Shaping a nanobody against ImmR

The surface this nanobody covers on ImmR, an HTH-type transcriptional regulator from Andreesenia angusta, includes a helix rich in methionine and other hydrophobic residues, with charges at both ends. Several loops and a helix near the N-terminus complete the site. All structures and binding effects described here are computed, and none is measured.

Target sequence: MDIAKRLKEARELKGATQTQVSKDTGINNKTLSGYERKISEPDLETLNTLANYYGVTTDYLLCRTDDPNGEEEIVTIAAHHDGEEFTEEEKKMIEDFKDMVRKMKQKKGQ

Starting nanobody: QVQLVETGGGLVQPGGSLRLSCTASGFTFGLRTMTWYRQAPGKQRELVAVIDSSGDATNYTDSVRGRFTISRDNTKNMVYLQMNSLKPEDTAVYYCNVGGGISWGQGTQVTVSS

In silico complex, binder last:
Amino acid sequence: MDIAKRLKEARELKGATQTQVSKDTGINNKTLSGYERKISEPDLETLNTLANYYGVTTDYLLCRTDDPNGEEEIVTIAAHHDGEEFTEEEKKMIEDFKDMVRKMKQKKGQ
Amino acid sequence: QVQLVETGGGLVQPGGSLRLSCTASGFTFGLRTMTWYRQAPGKQRELVAVIDSSGDATNYTDSVRGRFTISRDNTKNMVYLQMNSLKPEDTAVYYCNVGGGISWGQGTQVTVSS
């Protein structure tokens, strides 16, 4: 797995064509095609722009994870936060879920 | 903007079944974890079920395990909660949300009463 393949996968997950990405980001269509074909590599600012546009993390694009969302935190204080802490049962449910997801992604990505 | 629309609630007798649906928009649905929550009158909103972006991993609170099933259809941007063997203590407004979501839909009322 390399950055070029990840960029293509991220674009396909978004459901966008290279032409649409070019229109929306300002990155030349030929240049974008070159990134996805491993002819050239994006610089850091371009990589960040594409990550933001595709809605994925830079860690995903850099192949540091197989999870495009970085969903280590399946819930946040903001999502559940009516001023209350999670119960011990809820915390266990979350931790067990995170373990399941990590194990499944290790198998698919390894 | 994130929008979540819950449907499928209703009045049902103990032992009955309901299937809740959640339509999601305003984010890339196929990349995100989805959750179901519920809030009974006078209680805090609590987690019920969670499903990962692919649908392969799920988990549930102990009070619903074996009775409720969370699922998703990424082609339709929908998440579901199949609720079987319903009990009066399942009475609540049910909400879906995306992982890290800060906006809530109006929810759908489930009432289990004889």

Numbering runs sequentially along each chain and follows no antibody scheme. At the start, the binder's CDR1 loop reaches target Leu13, Pro68 and Asn69, while CDR2 lies along target Met93, Phe97, Met100 and Met104. Each design is made from the running best, initially this nanobody, and compared with it.

The first design is Arg32His + Thr58Ala + Gly101Asp. Binder Arg32 rests on target Asn69, whereas Thr58 only grazes target Phe97 and Met100, and Gly101, in CDR3, target Ala78 and Ala79. Predicted binding is about unchanged, and the starting design stays. His32 merely brushes Asn69, Ala58 remains peripheral and Asp101 finds no steady partner, so the new side chains seem to add little.

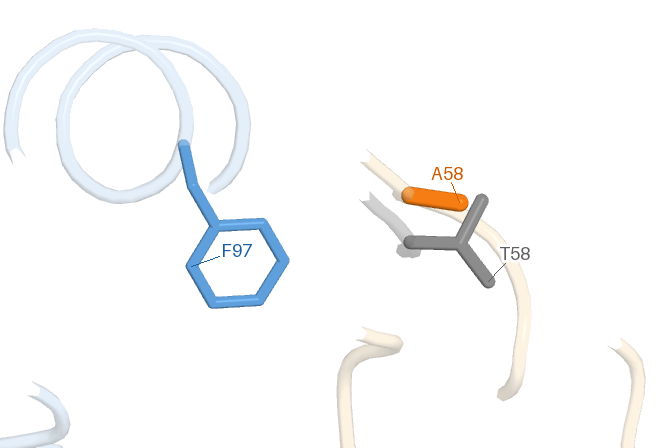
Thr58Ala is shown beside target Phe97, with the old side chain gray, the new one orange and the target blue. Dashes in these pictures mark polar contacts in a single prediction; only those that persist from model to model count as bonds in the text.

Arg32Tyr + Gly101Pro again replaces the arginine on target Asn69 and the glycine near target Ala78 and Ala79. The pair is predicted to leave binding much as it is, and is not kept. In a shifted pose, Tyr32 lies against target Leu13 and Pro68 and hydrogen-bonds to target Tyr60, while Pro101 makes only glancing contact. The contacts do not explain why no gain follows.

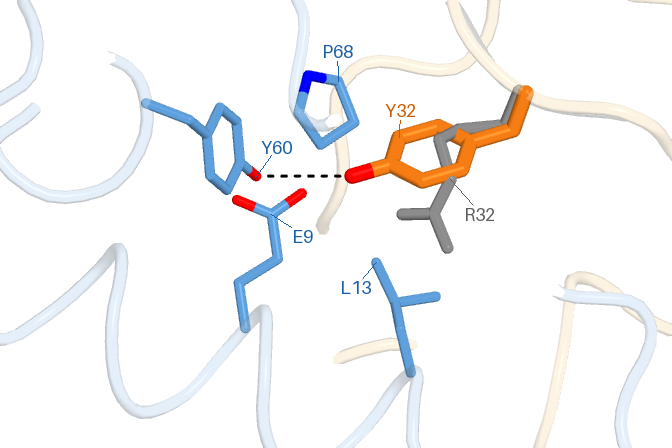
Arg32Tyr appears with target Glu9, Leu13, Tyr60 and Pro68, the old binder laid onto the new pose.

Gly100Ser alters a CDR3 residue that skims target Ile74, Thr76 and Ala79. No real change in binding is predicted, so glycine remains. Serine just reaches Thr76, probably burying too little surface to matter.

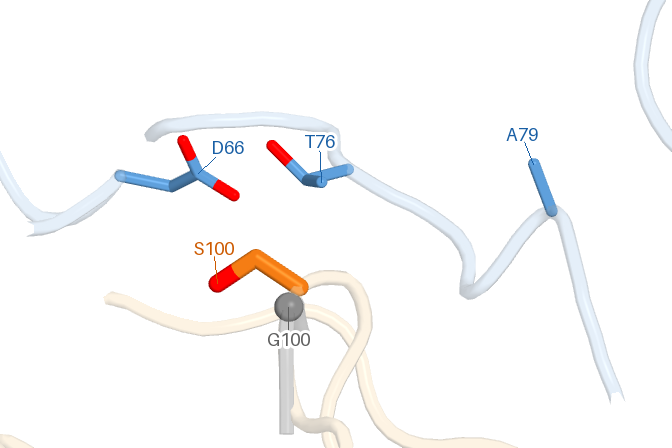
Gly100Ser is shown with target Asp66, Thr76 and Ala79.

Thr33Tyr + Gly100Phe replaces that same glycine and a CDR1 threonine resting on target Phe97. This design is predicted to strengthen binding and becomes the running best. The pose shifts, with Tyr33 meeting target Asp67, Asn69, Glu71 and Phe97, and Phe100 settling among target Val75, Phe86, Ile94 and Phe97. The rings plausibly fill space that the small residues leave open, though neither can be credited alone.

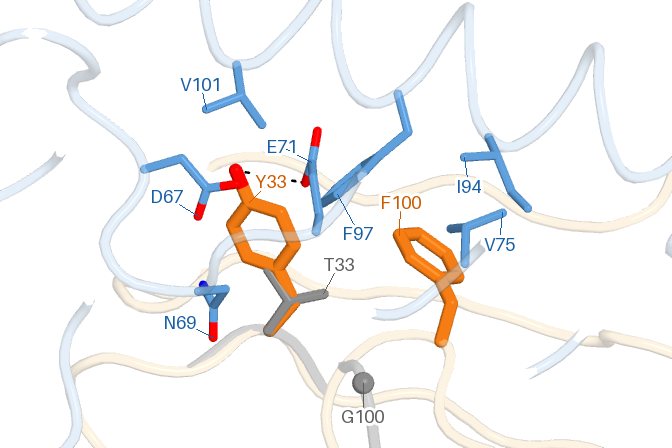
Thr33Tyr + Gly100Phe appears with target Asn69, Val75, Ile94 and Phe97, the old binder laid onto the new pose.

Ile51Phe + Asp52Val moves to CDR2, where Ile51 grazes target Phe97 and Asp52 presses against it. Together they are predicted to weaken binding greatly, and both are dropped. The variant cannot be placed reliably on the target, so no contacts are available to explain the loss.

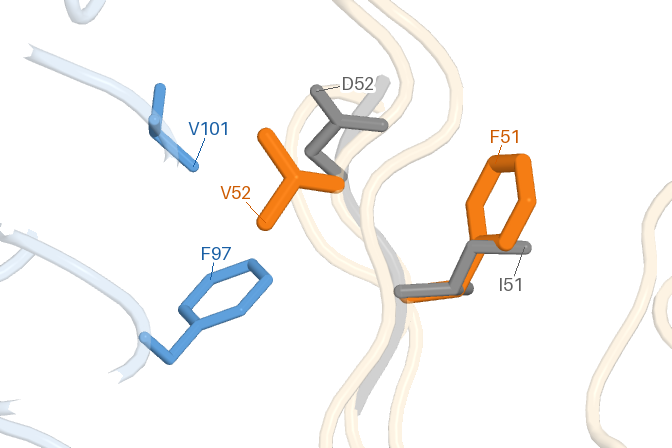
Ile51Phe + Asp52Val is laid onto the earlier pose beside target Phe97 and Val101.

In Val50Ile + Thr58Asn, the old valine sits on target Phe97 and the threonine lies at the fringe of target Phe97 and Met100. Binding is expected to stay about level, leaving the running best in place. Ile50 additionally reaches target Met93 and Ile94, while Asn58 stays marginal. Valine may already supply the hydrophobic contact this spot needs.

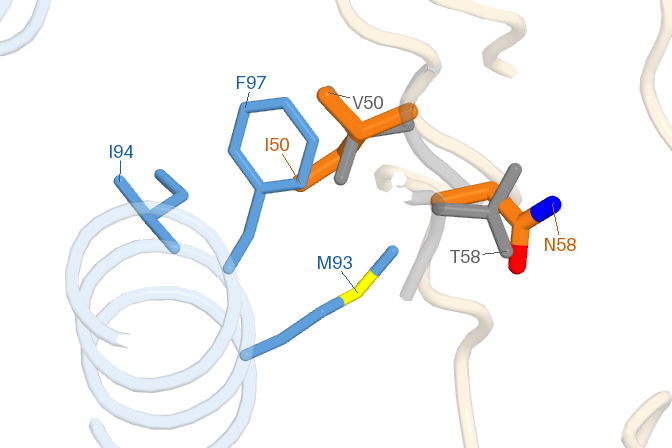
Val50Ile + Thr58Asn is shown with target Met93, Ile94 and Phe97.

Arg32Tyr now comes alone, replacing an arginine that lies against target Asn69 and hydrogen-bonds to it. The replacement is predicted to strengthen binding and is carried forward. Tyr32 covers target Leu13 and Pro68, and binder Val98 and Ile102 also close on Leu13. A ring probably suits this nonpolar patch better than a charged chain. Its earlier neutral showing may reflect the accompanying Pro101 or the absence of Tyr33 and Phe100.

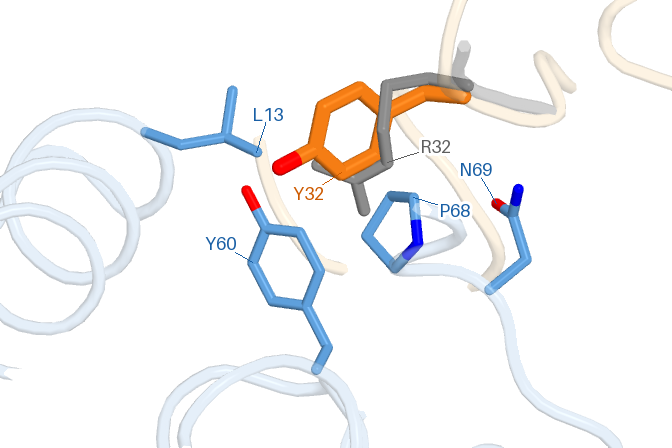
Arg32Tyr appears with target Leu13, Tyr60, Pro68 and Asn69, the old binder laid onto the new pose.

Tyr32Val exchanges the ring on target Leu13 and Pro68 for a branched side chain. It is predicted to weaken binding, so tyrosine stays. Val32 has no lasting contact, and binder Phe27 and Leu31 lose contacts too. Valine is nonpolar but apparently too short to span the patch.

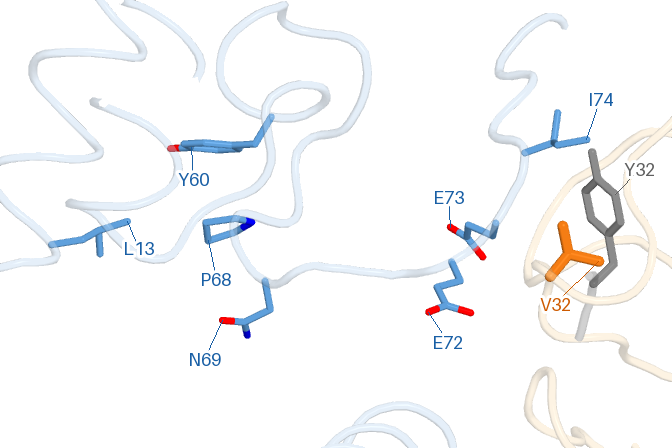
Tyr32Val is shown with target Leu13, Tyr60, Pro68 and Asn69.

Tyr32Trp + Phe100Ile replaces the same tyrosine along with the phenylalanine now lying on target Ile94 and Phe97. Predicted binding weakens sharply, and the design is set aside. No trustworthy pose emerges. Tryptophan could be too bulky, or isoleucine too short, but the two effects cannot be separated.

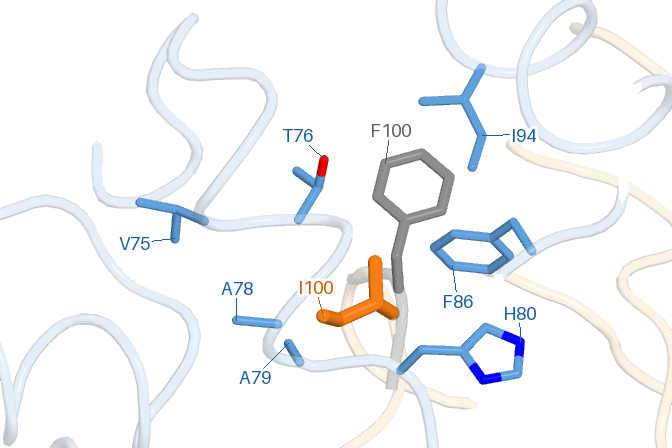
Phe100Ile is laid onto the earlier pose near target Val75, His80, Phe86 and Ile94.

Tyr33Ile + Ile51Leu + Ile102Leu involves all three CDRs. Tyr33 contacts target Asn69 and Phe97, with a backbone hydrogen bond to the former; Ile51 skims Phe97; and Ile102 meets target Leu13 and Gly55. The combination is predicted to weaken binding by a wide margin and is discarded. Ile33 keeps both neighbours but loses the hydrogen bond, Leu51 stays marginal, and Leu102 moves to target Ala78. Binder Leu31 also loses its backbone bond to Asn69, suggesting a less well seated CDR1.

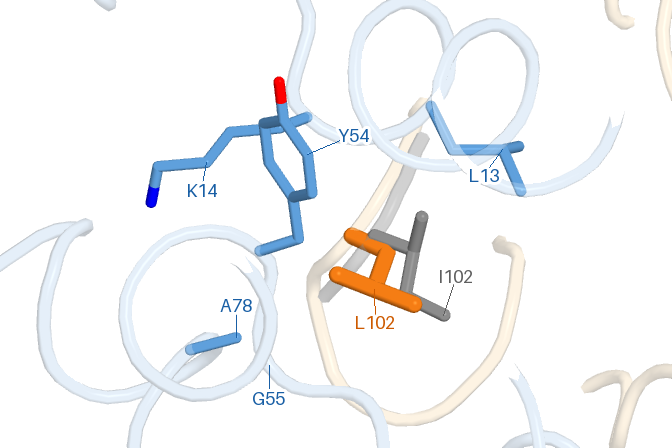
Ile102Leu is shown with target Leu13, Gly55 and Ala78.

Ile51Leu by itself changes the residue at the edge of target Phe97. Predicted binding holds steady, and the replacement is not adopted. Leucine touches Phe97 just as lightly, which points to positions 33 and 102 as likelier sources of the preceding loss.

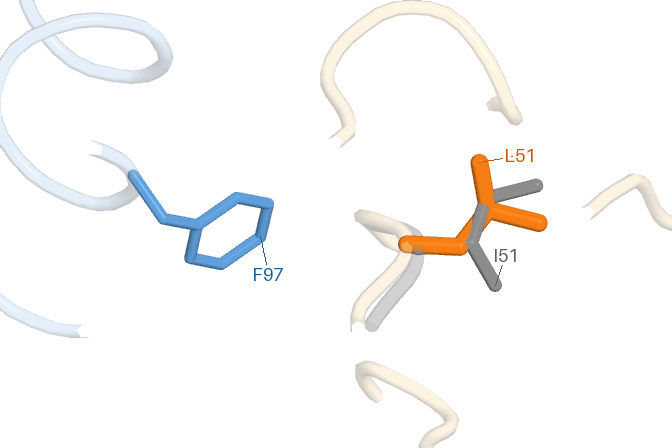
Ile51Leu is shown beside target Phe97.

Tyr33Ser + Phe100Tyr replaces one ring on target Asn69 and Phe97 and another on target Ile94 and Phe97. A large weakening of binding is predicted, and neither is kept. The pose shifts: Ser33 retains only Phe97, while Tyr100 lies by target Leu13, Lys14, Ile74 and Thr76. Serine may be too small to bridge loop and helix, and the added hydroxyl at 100 may fit poorly in the former hydrophobic site.

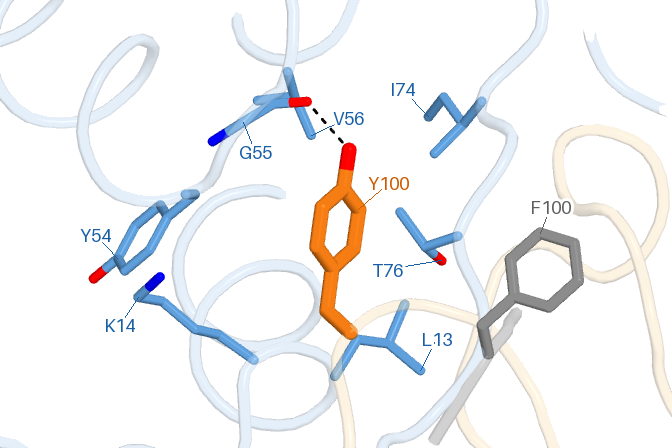
Phe100Tyr appears with target Leu13, Lys14, Ile74 and Thr76, the old binder laid onto the new pose.

Ile102Pro changes the CDR3 residue against target Leu13 and Gly55. Proline is predicted to strengthen binding and joins the running best. It only brushes target Leu13, Lys14 and His81, and binder Phe100 and Ser103 give up some contacts. However, binder Val2 gains target Glu12, and binder Phe27 and Thr28 engage target Glu9. Because proline restricts the backbone, the benefit may come from a loop shape that seats other residues better.

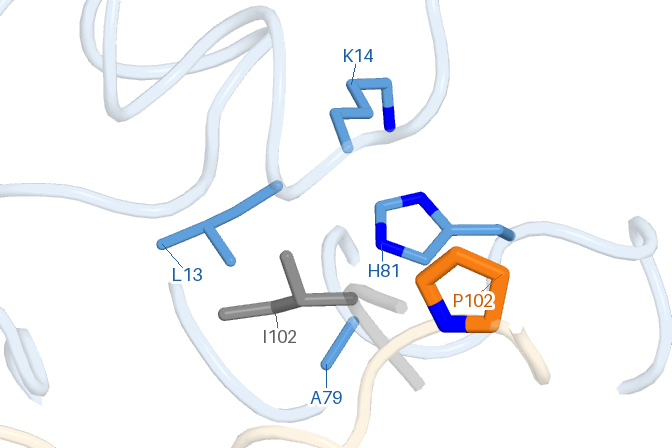
Ile102Pro appears with target Leu13, Lys14, Ala79 and His81, the old binder laid onto the new pose.

Asp52Phe puts a ring in place of the aspartate on target Phe97. It is predicted to weaken binding severely, so aspartate remains. Phe52 reaches target Phe97, Val101 and Met104, but the hydrogen bonds from binder Tyr32 to target Glu9 and from binder Tyr33 to target Asn69 disappear. The extra bulk seems to buy local contact at the expense of CDR1.

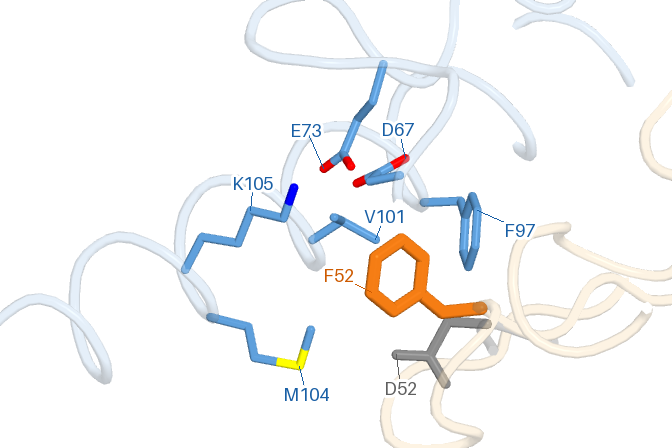
Asp52Phe is shown with target Phe97, Val101 and Met104.

Next is Tyr32Phe + Ile51Leu + Ala57Val. Tyr32 hydrogen-bonds to target Glu9 and covers target Leu13 and Pro68, Ile51 grazes target Phe97, and Ala57 in CDR2 touches target Phe97 and Met104. The set is predicted to weaken binding and is left behind. Phe32 keeps its neighbours without the hydrogen bond, Val57 adds target Met100 and Val101, and binder Trp104 loses target Glu12, Leu13 and Gly15. The missing hydroxyl is a plausible cause, though it is not tested alone.

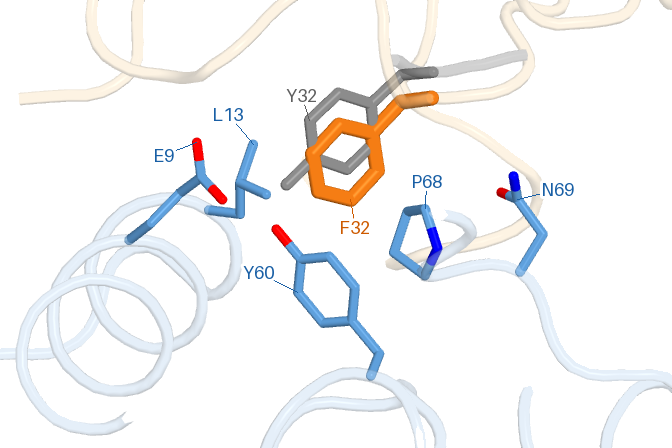
Tyr32Phe is shown with target Glu9, Leu13, Tyr60 and Pro68.

Val50Thr + Ser54Arg + Pro102Lys replaces a valine on target Phe97, a CDR2 serine without a regular partner, and the proline near target Leu13, Lys14 and His81. Much weaker binding is predicted, and the running best stands. With no dependable pose, any cause is conjecture: a polar group beside Phe97, added positive charge or a looser CDR3.

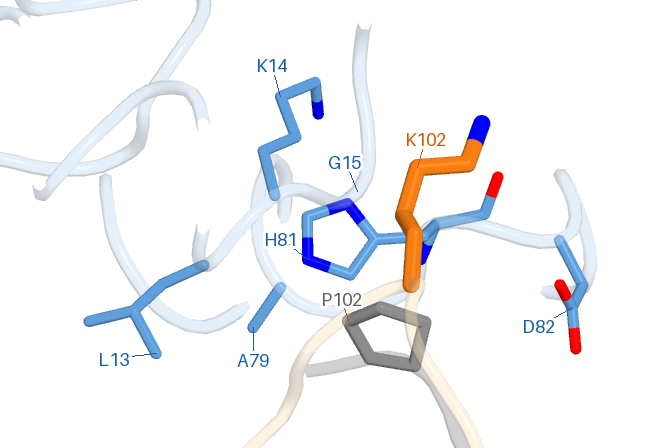
Pro102Lys is laid onto the earlier pose near target Leu13, Lys14 and His81.

In Leu31Ile + Ile51Leu + Ala57Val, the old Leu31 rests on target Pro68 and bonds through its backbone to target Asn69. Ile51 again skims target Phe97, and Ala57 meets target Phe97 and Met104. This combination is predicted to strengthen binding, and all three are kept. Ile31 and Leu51 preserve the old contacts, while Val57 extends to target Met100 and Val101. That wider hydrophobic contact may help, although the same valine accompanies a loss when paired with Phe32, and Ile31 may also contribute.

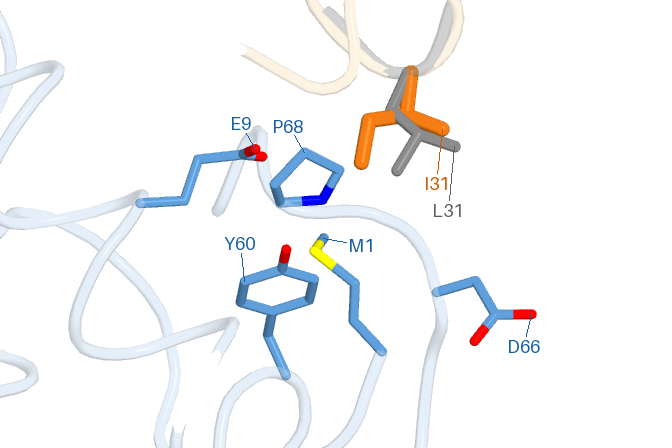
Leu31Ile is shown with target Tyr60, Asp66 and Pro68.

This design is the best overall and is predicted to bind far more strongly than the start. It carries Leu31Ile + Arg32Tyr + Thr33Tyr + Ile51Leu + Ala57Val + Gly100Phe + Ile102Pro.

Final nanobody: QVQLVETGGGLVQPGGSLRLSCTASGFTFGIYYMTWYRQAPGKQRELVAVLDSSGDVTNYTDSVRGRFTISRDNTKNMVYLQMNSLKPEDTAVYYCNVGFGPSWGQGTQVTVSS

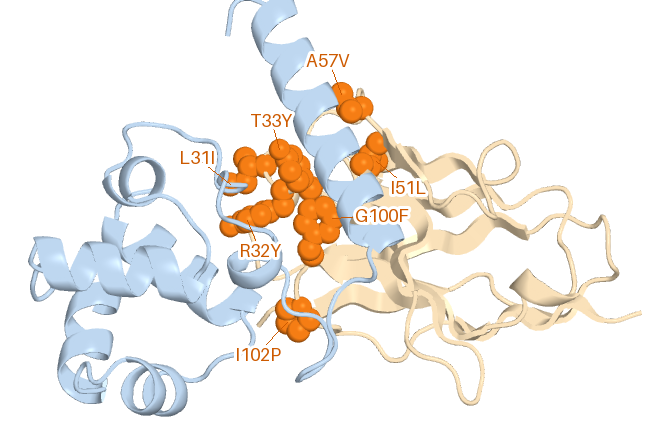
The final complex shows the target in pale blue and the binder in pale orange, with side chains that differ from the start as orange spheres.

Against this target, the predictions favor aromatic side chains at three binder positions. Tyr32 covers target Leu13 and Pro68 while bonding to target Glu9, Tyr33 bridges target Asn69 and Phe97, and Phe100 lies on target Phe86 and Ile94, although the latter two rings are only assessed in combinations. They also favor proline at binder position 102 and, as a group, Ile31, Leu51 and Val57. Binder Leu47 and Asn59, never varied, hold the helix around target Met93.

The predictions argue against valine at binder position 32 and phenylalanine at 52 and, less directly, against removing the hydroxyl at 32 or replacing the rings at 33 and 100. Extra hydrophobic contact alone is not enough: the favored design adds it while keeping the CDR1 hydrogen bonds to target Glu9 and Asn69.